# A minibinder against glycine cleavage system H protein

The starting design is a 77-residue minibinder that lays its N-terminal strand along a strand of the target, glycine cleavage system H protein, and rests two helices on the neighbouring surface. Every structure and binding effect described here is a computational prediction, not a measurement.

Target sequence: MNIPAELKYATTDEWVKVEGDVATIGITDYAQDSLSDVVFFEAIVSVGDTIKAKQQIATVESVKAAADINSPVSGEVIAINEALADSPELVNKDPYGTAWMIKVKMSNPSELDNLMDAAGYESYCSGREH

Starting design: MEILVYDFENMEGRRARLIQEGERILLRKLRRARPEERRRVRRIAREFFRLLREIQRGNPRAFEELRRLIIYYIRRL

Predicted complex (target, then binder):
């Protein structure tokens, strides 16, 4: 299981990459494996929206399940990955790279303190039978 | 993320087959749709999956709505 060292992780299986005051958000390798083949992606927020931590930002459908994807952080949505609508399988193939979902200009960076580092997330995943 | 797993194995078999037929047609069209068709196909996909989630949550009216969507819209894709 791939858990990049530079990211932060929510207990609900979203990852966050922090670059200055911008957070990039997607779902983890653990999450995509749990979903199986992803066939449909839809962001339910728009660029310019203000969102709060734990707010739903997207829906993902796989061959066997639906998933509501949440933002771990509050802020303004500044980008949405439009490639995922046409190529939802990227969520399975490259969850930490090309399958980023939204970018948020954080309004409350202290919310990052609620997230796990990679070692913590690895321990967390180990306690949940995969 | 919050996951809702679809349970086709406990669904009445005639219903399951219809839903799976609709899904096959819909997913094929999502992959092949021309740009001018994409918005319409995505609207149909959104409604298909919304109704499928409603069925899984036990809404007794959702299957009939989904059956109509498959017969009158999805089969025509």
């Amino acid at each position: 299981m791939n858990i990049p060292a530079e990211l932060k992780y929510a207990t609900t299986d979203e990852w966050v990459k922090v670059e200055g005051d911008v957070a990039t958000i997607g779902i983890t390798d653990y999450a995509q494996d749990s979903l199986s083949d992803v066939v449909f992606f839809e962001a339910i927020v728009s660029v310019g929206d203000t969102i709060k931590a734990k707010q739903q930002i997207a829906t993902v459908e796989s061959v066997k399940a639906a998933a509501d994807i949440n933002s771990p952080v509050s802020g303004e949505v500044i980008a949405i990955n439009e490639a995922l609508a046409d190529s939802p399988e990227l969520v399975n193939k490259d969850p930490y790279g090309t399958a980023w979902m939204i970018k948020v200009k954080m309004s409350n960076p202290s919310e990052l303190d609620n997230l796990m580092d990679a070692a913590g997330y690895e321990s967390y995943c180990s306690g949940r039978e995969h | 993320m919050e996951i809702l797993v679809y349970d086709f194995e406990n669904m009445e078999g005639r219903r399951a087959r219809l839903i799976q037929e609709g899904e096959r047609i819909l997913l094929r069209k999502l992959r092949r749709a021309r740009p001018e068709e994409r918005r319409r196909v995505r609207r149909i996909a959104r409604e298909f999956f919304r109704l499928l989630r409603e069925i899984q949550r036990g809404n007794p009216r959702a299957f009939e709505e989904l059956r109509r969507l498959i017969i009158y819209y999805i089969r025509r894709l």

Binder M1 lies against target I27, A31, L35, A67 and I69, and its backbone hydrogen-bonds to target T12 and E14. Binder E2, L4 and Y6 pair backbone to backbone with target D68, A66 and K64, while binder I3 leans on target L35. From helix 1, L27 meets target V39. Helix 2 covers target F40 with R42, A45 and F49, and its R46 and R53 form salt bridges with target E42 and E61.

## The paired strand and its flanking helices

Trial 1, L4F/Y6Q/R42P, is predicted to weaken binding greatly. In the starting design, binder Y6 lies over target K64 and A65 and hydrogen-bonds to target E61, while binder R42 bonds to the backbone of target F41 and A85. The variant cannot be placed reliably, so its contacts are unknown. Glutamine removes the ring, proline tends to disrupt a helix, and phenylalanine adds bulk to the strand; any of these could contribute.

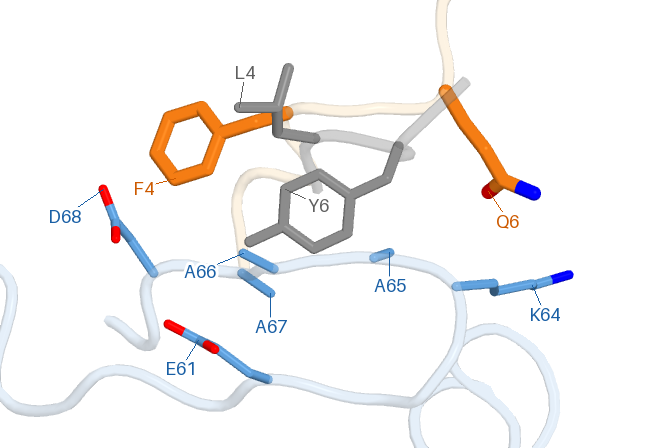
L4F and Y6Q near target E61 and K64 to D68, with old side chains gray, new ones orange and target residues blue. In every panel, a dashed line is a polar contact in that particular model; the discussion ignores those that don't recur across predictions.

Trial 2 makes E2M/I3L/L4G, and predicted binding falls sharply. These binder positions pair with target D68 and A66 and cover target L35, but no dependable arrangement emerges once they change. Backbone hydrogen bonds need no particular side chain, yet they do need an extended chain, so flexible glycine is a plausible cause.

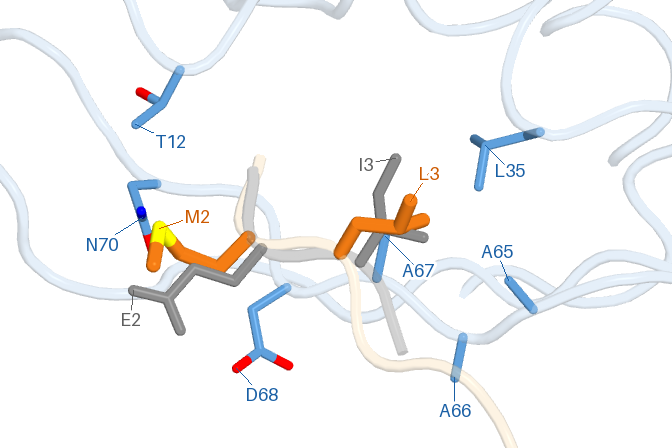
I3L and E2M with target T12, L35, A65 to D68 and N70.

In trial 3, Y6Q/E23N is predicted to weaken binding. Binder E23 only grazes target V63 from helix 1, whereas Y6 supplies both packing and a side-chain hydrogen bond. Losing the ring seems the likelier explanation, although the variant's placement is uncertain and the mutations are not separated.

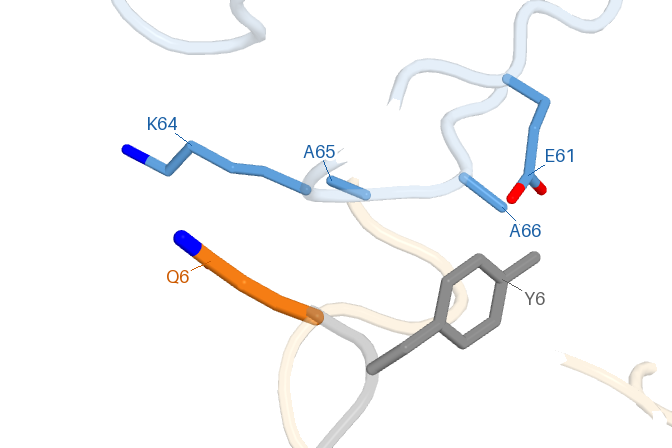
Y6Q beside target E61, K64, A65 and A66.

E2A/Y6Q/R42K, trial 4, brings a large predicted loss of binding. Besides removing the ring again, it replaces the arginine lying on target F40 and A85. Lysine keeps the charge but lacks the flat guanidinium group that can donate hydrogen bonds in several directions. That may matter here, though there is no trustworthy model of the new contacts.

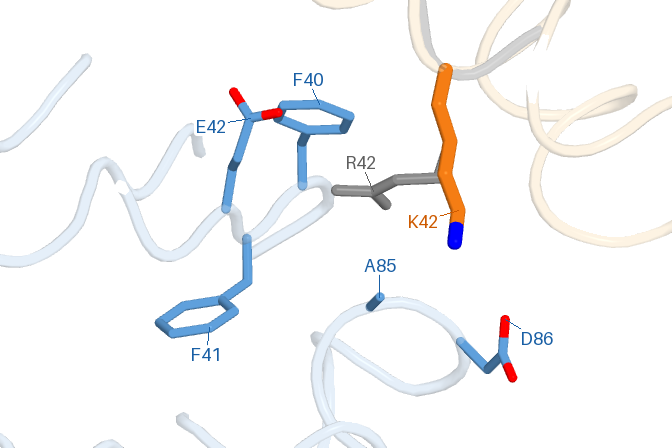
R42K, overlaid on the earlier design's pose, near target F40, F41, E42, A85 and D86.

Trial 5 introduces E23V/R53S and is predicted to weaken binding severely. Binder R53 pairs with target E61 and lies against target A66, and serine is too short and uncharged to do the same. The complex becomes poorly defined even with the strand sequence intact, suggesting that the helices also help hold it in place.

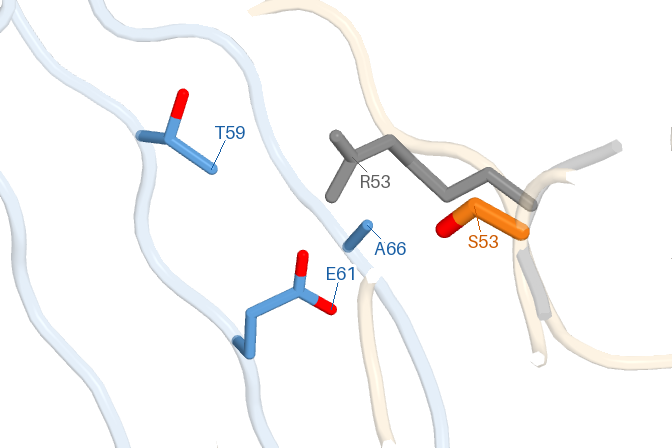
R53S with target T59, E61 and A66.

With L4V/Y6W/F8I in trial 6, computed binding is much weaker. Binder F8 has no lasting target contact, while L4 and Y6 pair with target A66 and K64. Tryptophan keeps position 6 aromatic but may be too large for the site. The variant finds no clear seat on the target, so this remains a guess.

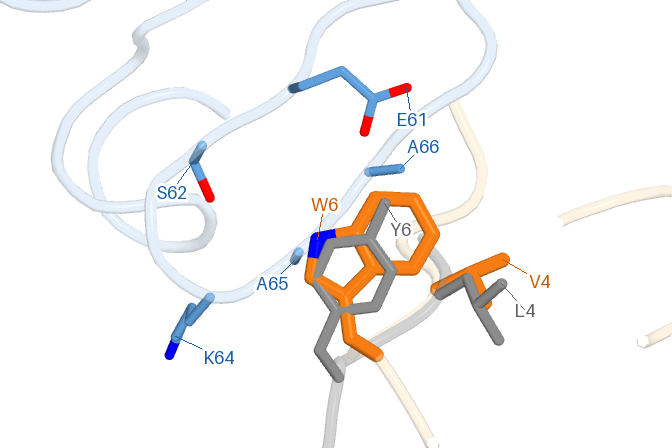
Y6W and L4V near target E61, S62 and K64 to A66.

Trial 7, Y6Q/E23R/L30F, is also predicted to weaken binding greatly. Binder E23 and L30 sit at the fringe, the first brushing target V63 and the second target V39 and F40. Larger side chains there accompany the loss of the ring at position 6, and without a reliable structure, crowding cannot be told apart from lost packing.

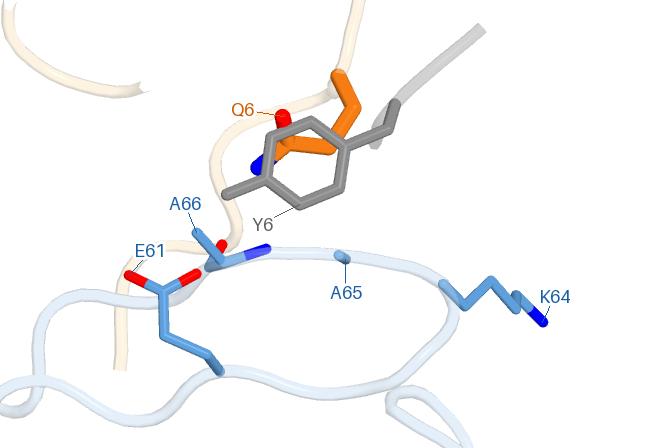
Y6Q with target E61 and the stretch from K64 to A66.

Trial 8 combines L4F/L27F/R38E, and expected binding drops steeply. Binder L27 rests on target V39, and binder R38 just reaches target D86. The new contacts are unresolved, but the phenylalanines could crowd the strand and helix 1, and glutamate could repel target D86. The starting sequence remains the working design.

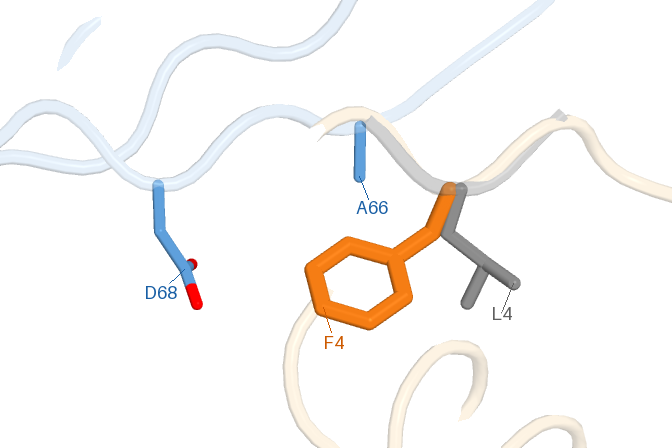
L4F beside target A66 and D68.

## The periphery and helix 2

Trial 9, E9S/P60E, is predicted to strengthen binding greatly. Neither binder position holds a steady target contact before or after, so the contacts do not explain the result. Replacing proline in helix 3 may stabilize the fold, or serine may suit the loop after the strand. Both mutations enter the working design.

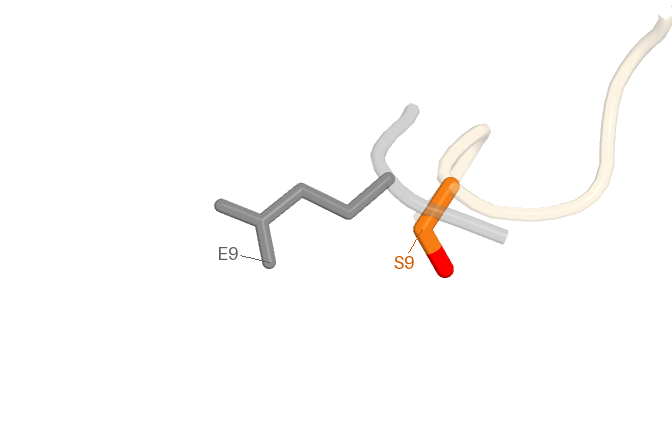
E9S, with no target residue close enough to be drawn.

In trial 10, R42Y/R46Y causes a large predicted weakening. Binder R42 hydrogen-bonds to the target backbone and R46 forms a salt bridge with target E42; with tyrosines, the binder has no well-defined position. Rings offer packing surface, but this acidic patch probably favors the charge and reach of arginine.

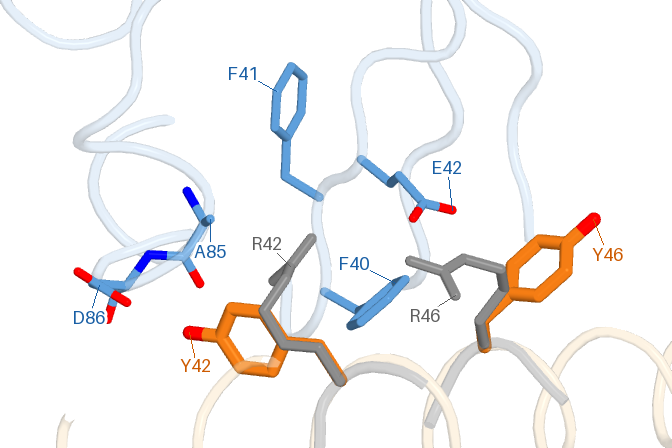
R42Y and R46Y, overlaid on the earlier design's pose, near target F40 to E42, A85 and D86.

V5P/Q56M, trial 11, is predicted to weaken binding substantially. Binder position 5 skims target K64 and A65 as either residue, and position 56 makes no persistent contact. Elsewhere, binder R42 gains a salt bridge with target D86 but loses its packing on target F40 and its bond to the F41 backbone. Proline may distort the strand and shift the binder, though the local contacts show no such change.

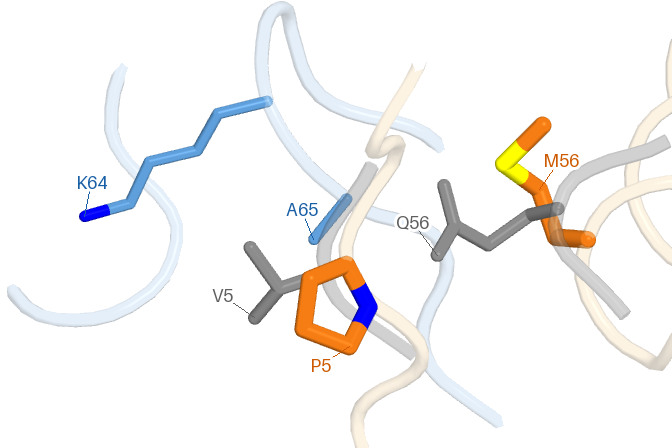
V5P and Q56M, with target K64 and A65.

## The surface around target V39 and V63

Trial 12 makes Y6F/E23L/L27V and is predicted to strengthen binding. Binder F6 gives up the hydrogen bond to target E61, keeps the backbone bond to target K64, and extends its packing from K64 and A65 to A66. Binder L23 lightly touches target V63, and binder V27 meets both target V39 and V63. Further off, binder I3 gains contact with target S34, binder L30 settles on target V39, and binder R31 forms a salt bridge with target D37.

A smaller residue at position 27 may let helix 1 fit more closely against the target's valines, but no single mutation can take the credit. All three are carried forward.

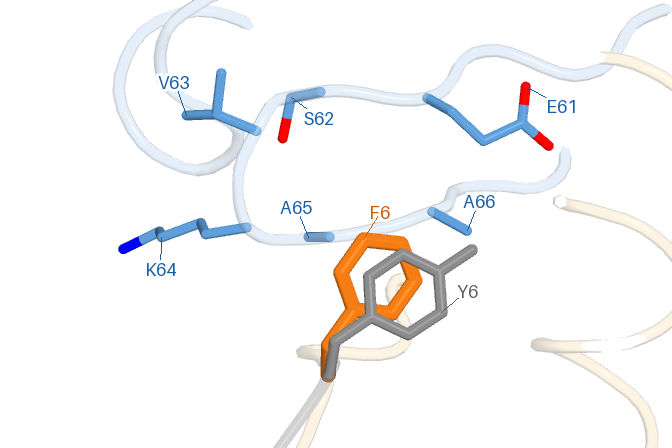
Y6F among target E61 to A66.

## The strand from target D68 to K64

Trial 13, E2R/I3M/R67E, leaves predicted binding about the same. In the working design, binder E2 lies near the like-charged target D68. Arginine removes that repulsion and keeps the backbone bond, but the salt bridge from binder R57 to D68 disappears. Binder M3 covers target S34, L35 and A65 just as isoleucine does, and position 67 makes no steady contact. The mutations are not kept.

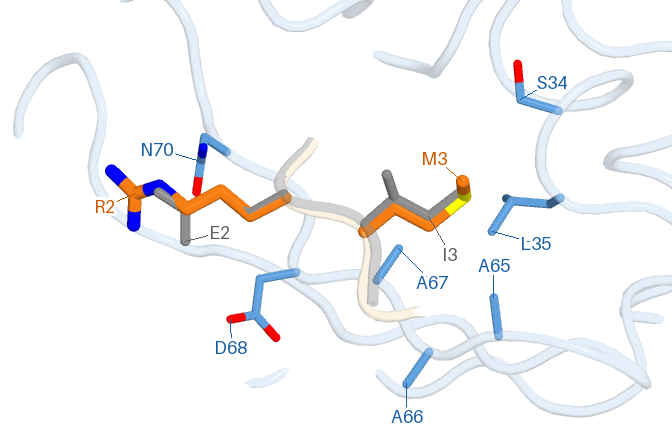
I3M and E2R with target S34, L35, A65 to D68 and N70.

For E2R/I3M/R61A in trial 14, the prediction is again essentially unchanged binding. The strand contacts match the previous trial, binder F6 gains contact with target V63, and binder position 61 stays off the interface. The R57 salt bridge is not lost this time, so its loss is unlikely to be all that hides a benefit from E2R. The working design stays as it is.

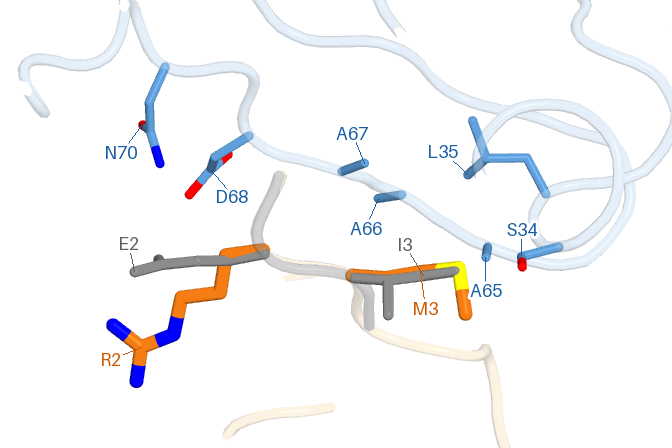
I3M and E2R near target S34, L35 and the strand around D68.

Trial 15, E2R/I3L/F6Y, is predicted to weaken binding greatly. Binder Y6 regains the hydrogen bond to target E61, and R2 keeps its backbone pairing, but L3 does not reach target S34. Binder R42 and R53 lose their packing on target F40 and A66, and binder R57 loses its salt bridge with target D68. Since E2R is tolerated in the previous two trials, suspicion falls on I3L and F6Y.

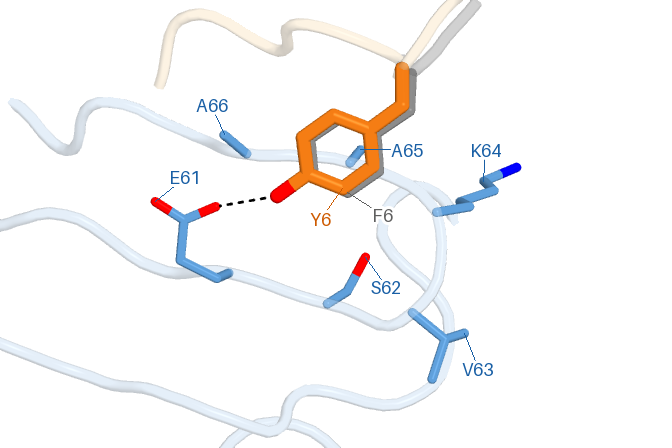
F6Y beside target E61, S62, V63, K64, A65 and A66.

In trial 16, E2R/F6Y/V27I produces a steep fall in predicted binding. Binder Y6 hydrogen-bonds to target E61 and the backbone of target S62 and A65, and binder I27 keeps the contacts of valine. Binder M1, L30 and R31 gain packing, yet binder I3 loses target S34, R42 its bond to target A85, and R53 its contact with target A66.

Both reversions to tyrosine thus add hydrogen bonding while drawing R53 off A66. The hydroxyl may be costly to bury or may disturb R53, which shares target E61 as a partner, although F6Y is never tested alone.

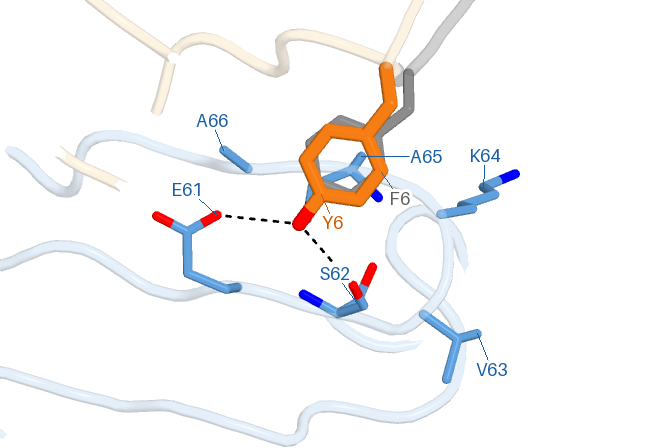
F6Y with the target segment from E61 to A66.

## What the target wants from a binder

The best design by predicted binding is that of trial 12, which carries Y6F/E9S/E23L/L27V/P60E. It is predicted to bind far more strongly than the starting design, and its interface is modelled with confidence.

Final design: MEILVFDFSNMEGRRARLIQEGLRILVRKLRRARPEERRRVRRIAREFFRLLREIQRGNERAFEELRRLIIYYIRRL

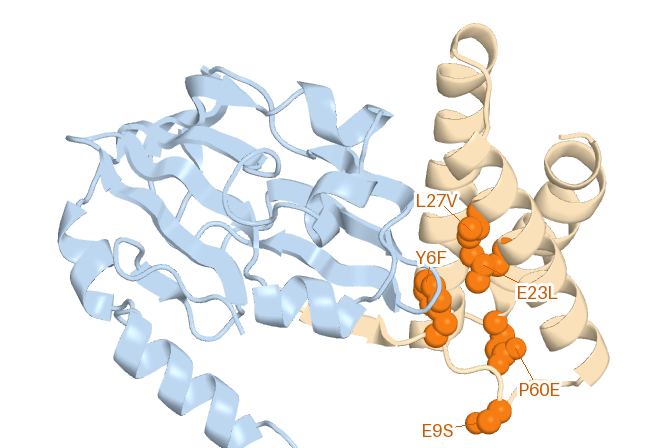
The whole final complex, with the target pale blue, the binder pale orange and side chains that differ from the start as orange spheres.

The predictions favor an extended binder N-terminus that pairs with target D68, A66 and K64. M1, never varied, sits in the hydrophobic patch around target L35. Binder position 2 accepts glutamate or arginine, and position 3 isoleucine or methionine. Position 6 appears best served by phenylalanine, a nonpolar ring over target K64 to A66. On helix 1, the favored combination sets aliphatic L23, V27 and L30 toward target V39 and V63, with R31 reaching target D37.

The favored design also keeps binder A45 and F49 on target F40, R42 against the target backbone, and R46, R53 and R57 opposite target E42, E61 and D68. Positions outside the interface deserve attention too, since the largest predicted gain comes from E9S/P60E.

The predictions disfavor variants that replace binder R42, R46 or R53, put glycine or proline in the strand, place phenylalanine at positions 4, 27 or 30, or carry glutamine or tryptophan at position 6. Each of these warnings comes from combined mutations, so individual blame is uncertain. An added hydrogen bond, such as tyrosine makes at position 6, is best judged together with the contacts lost around it.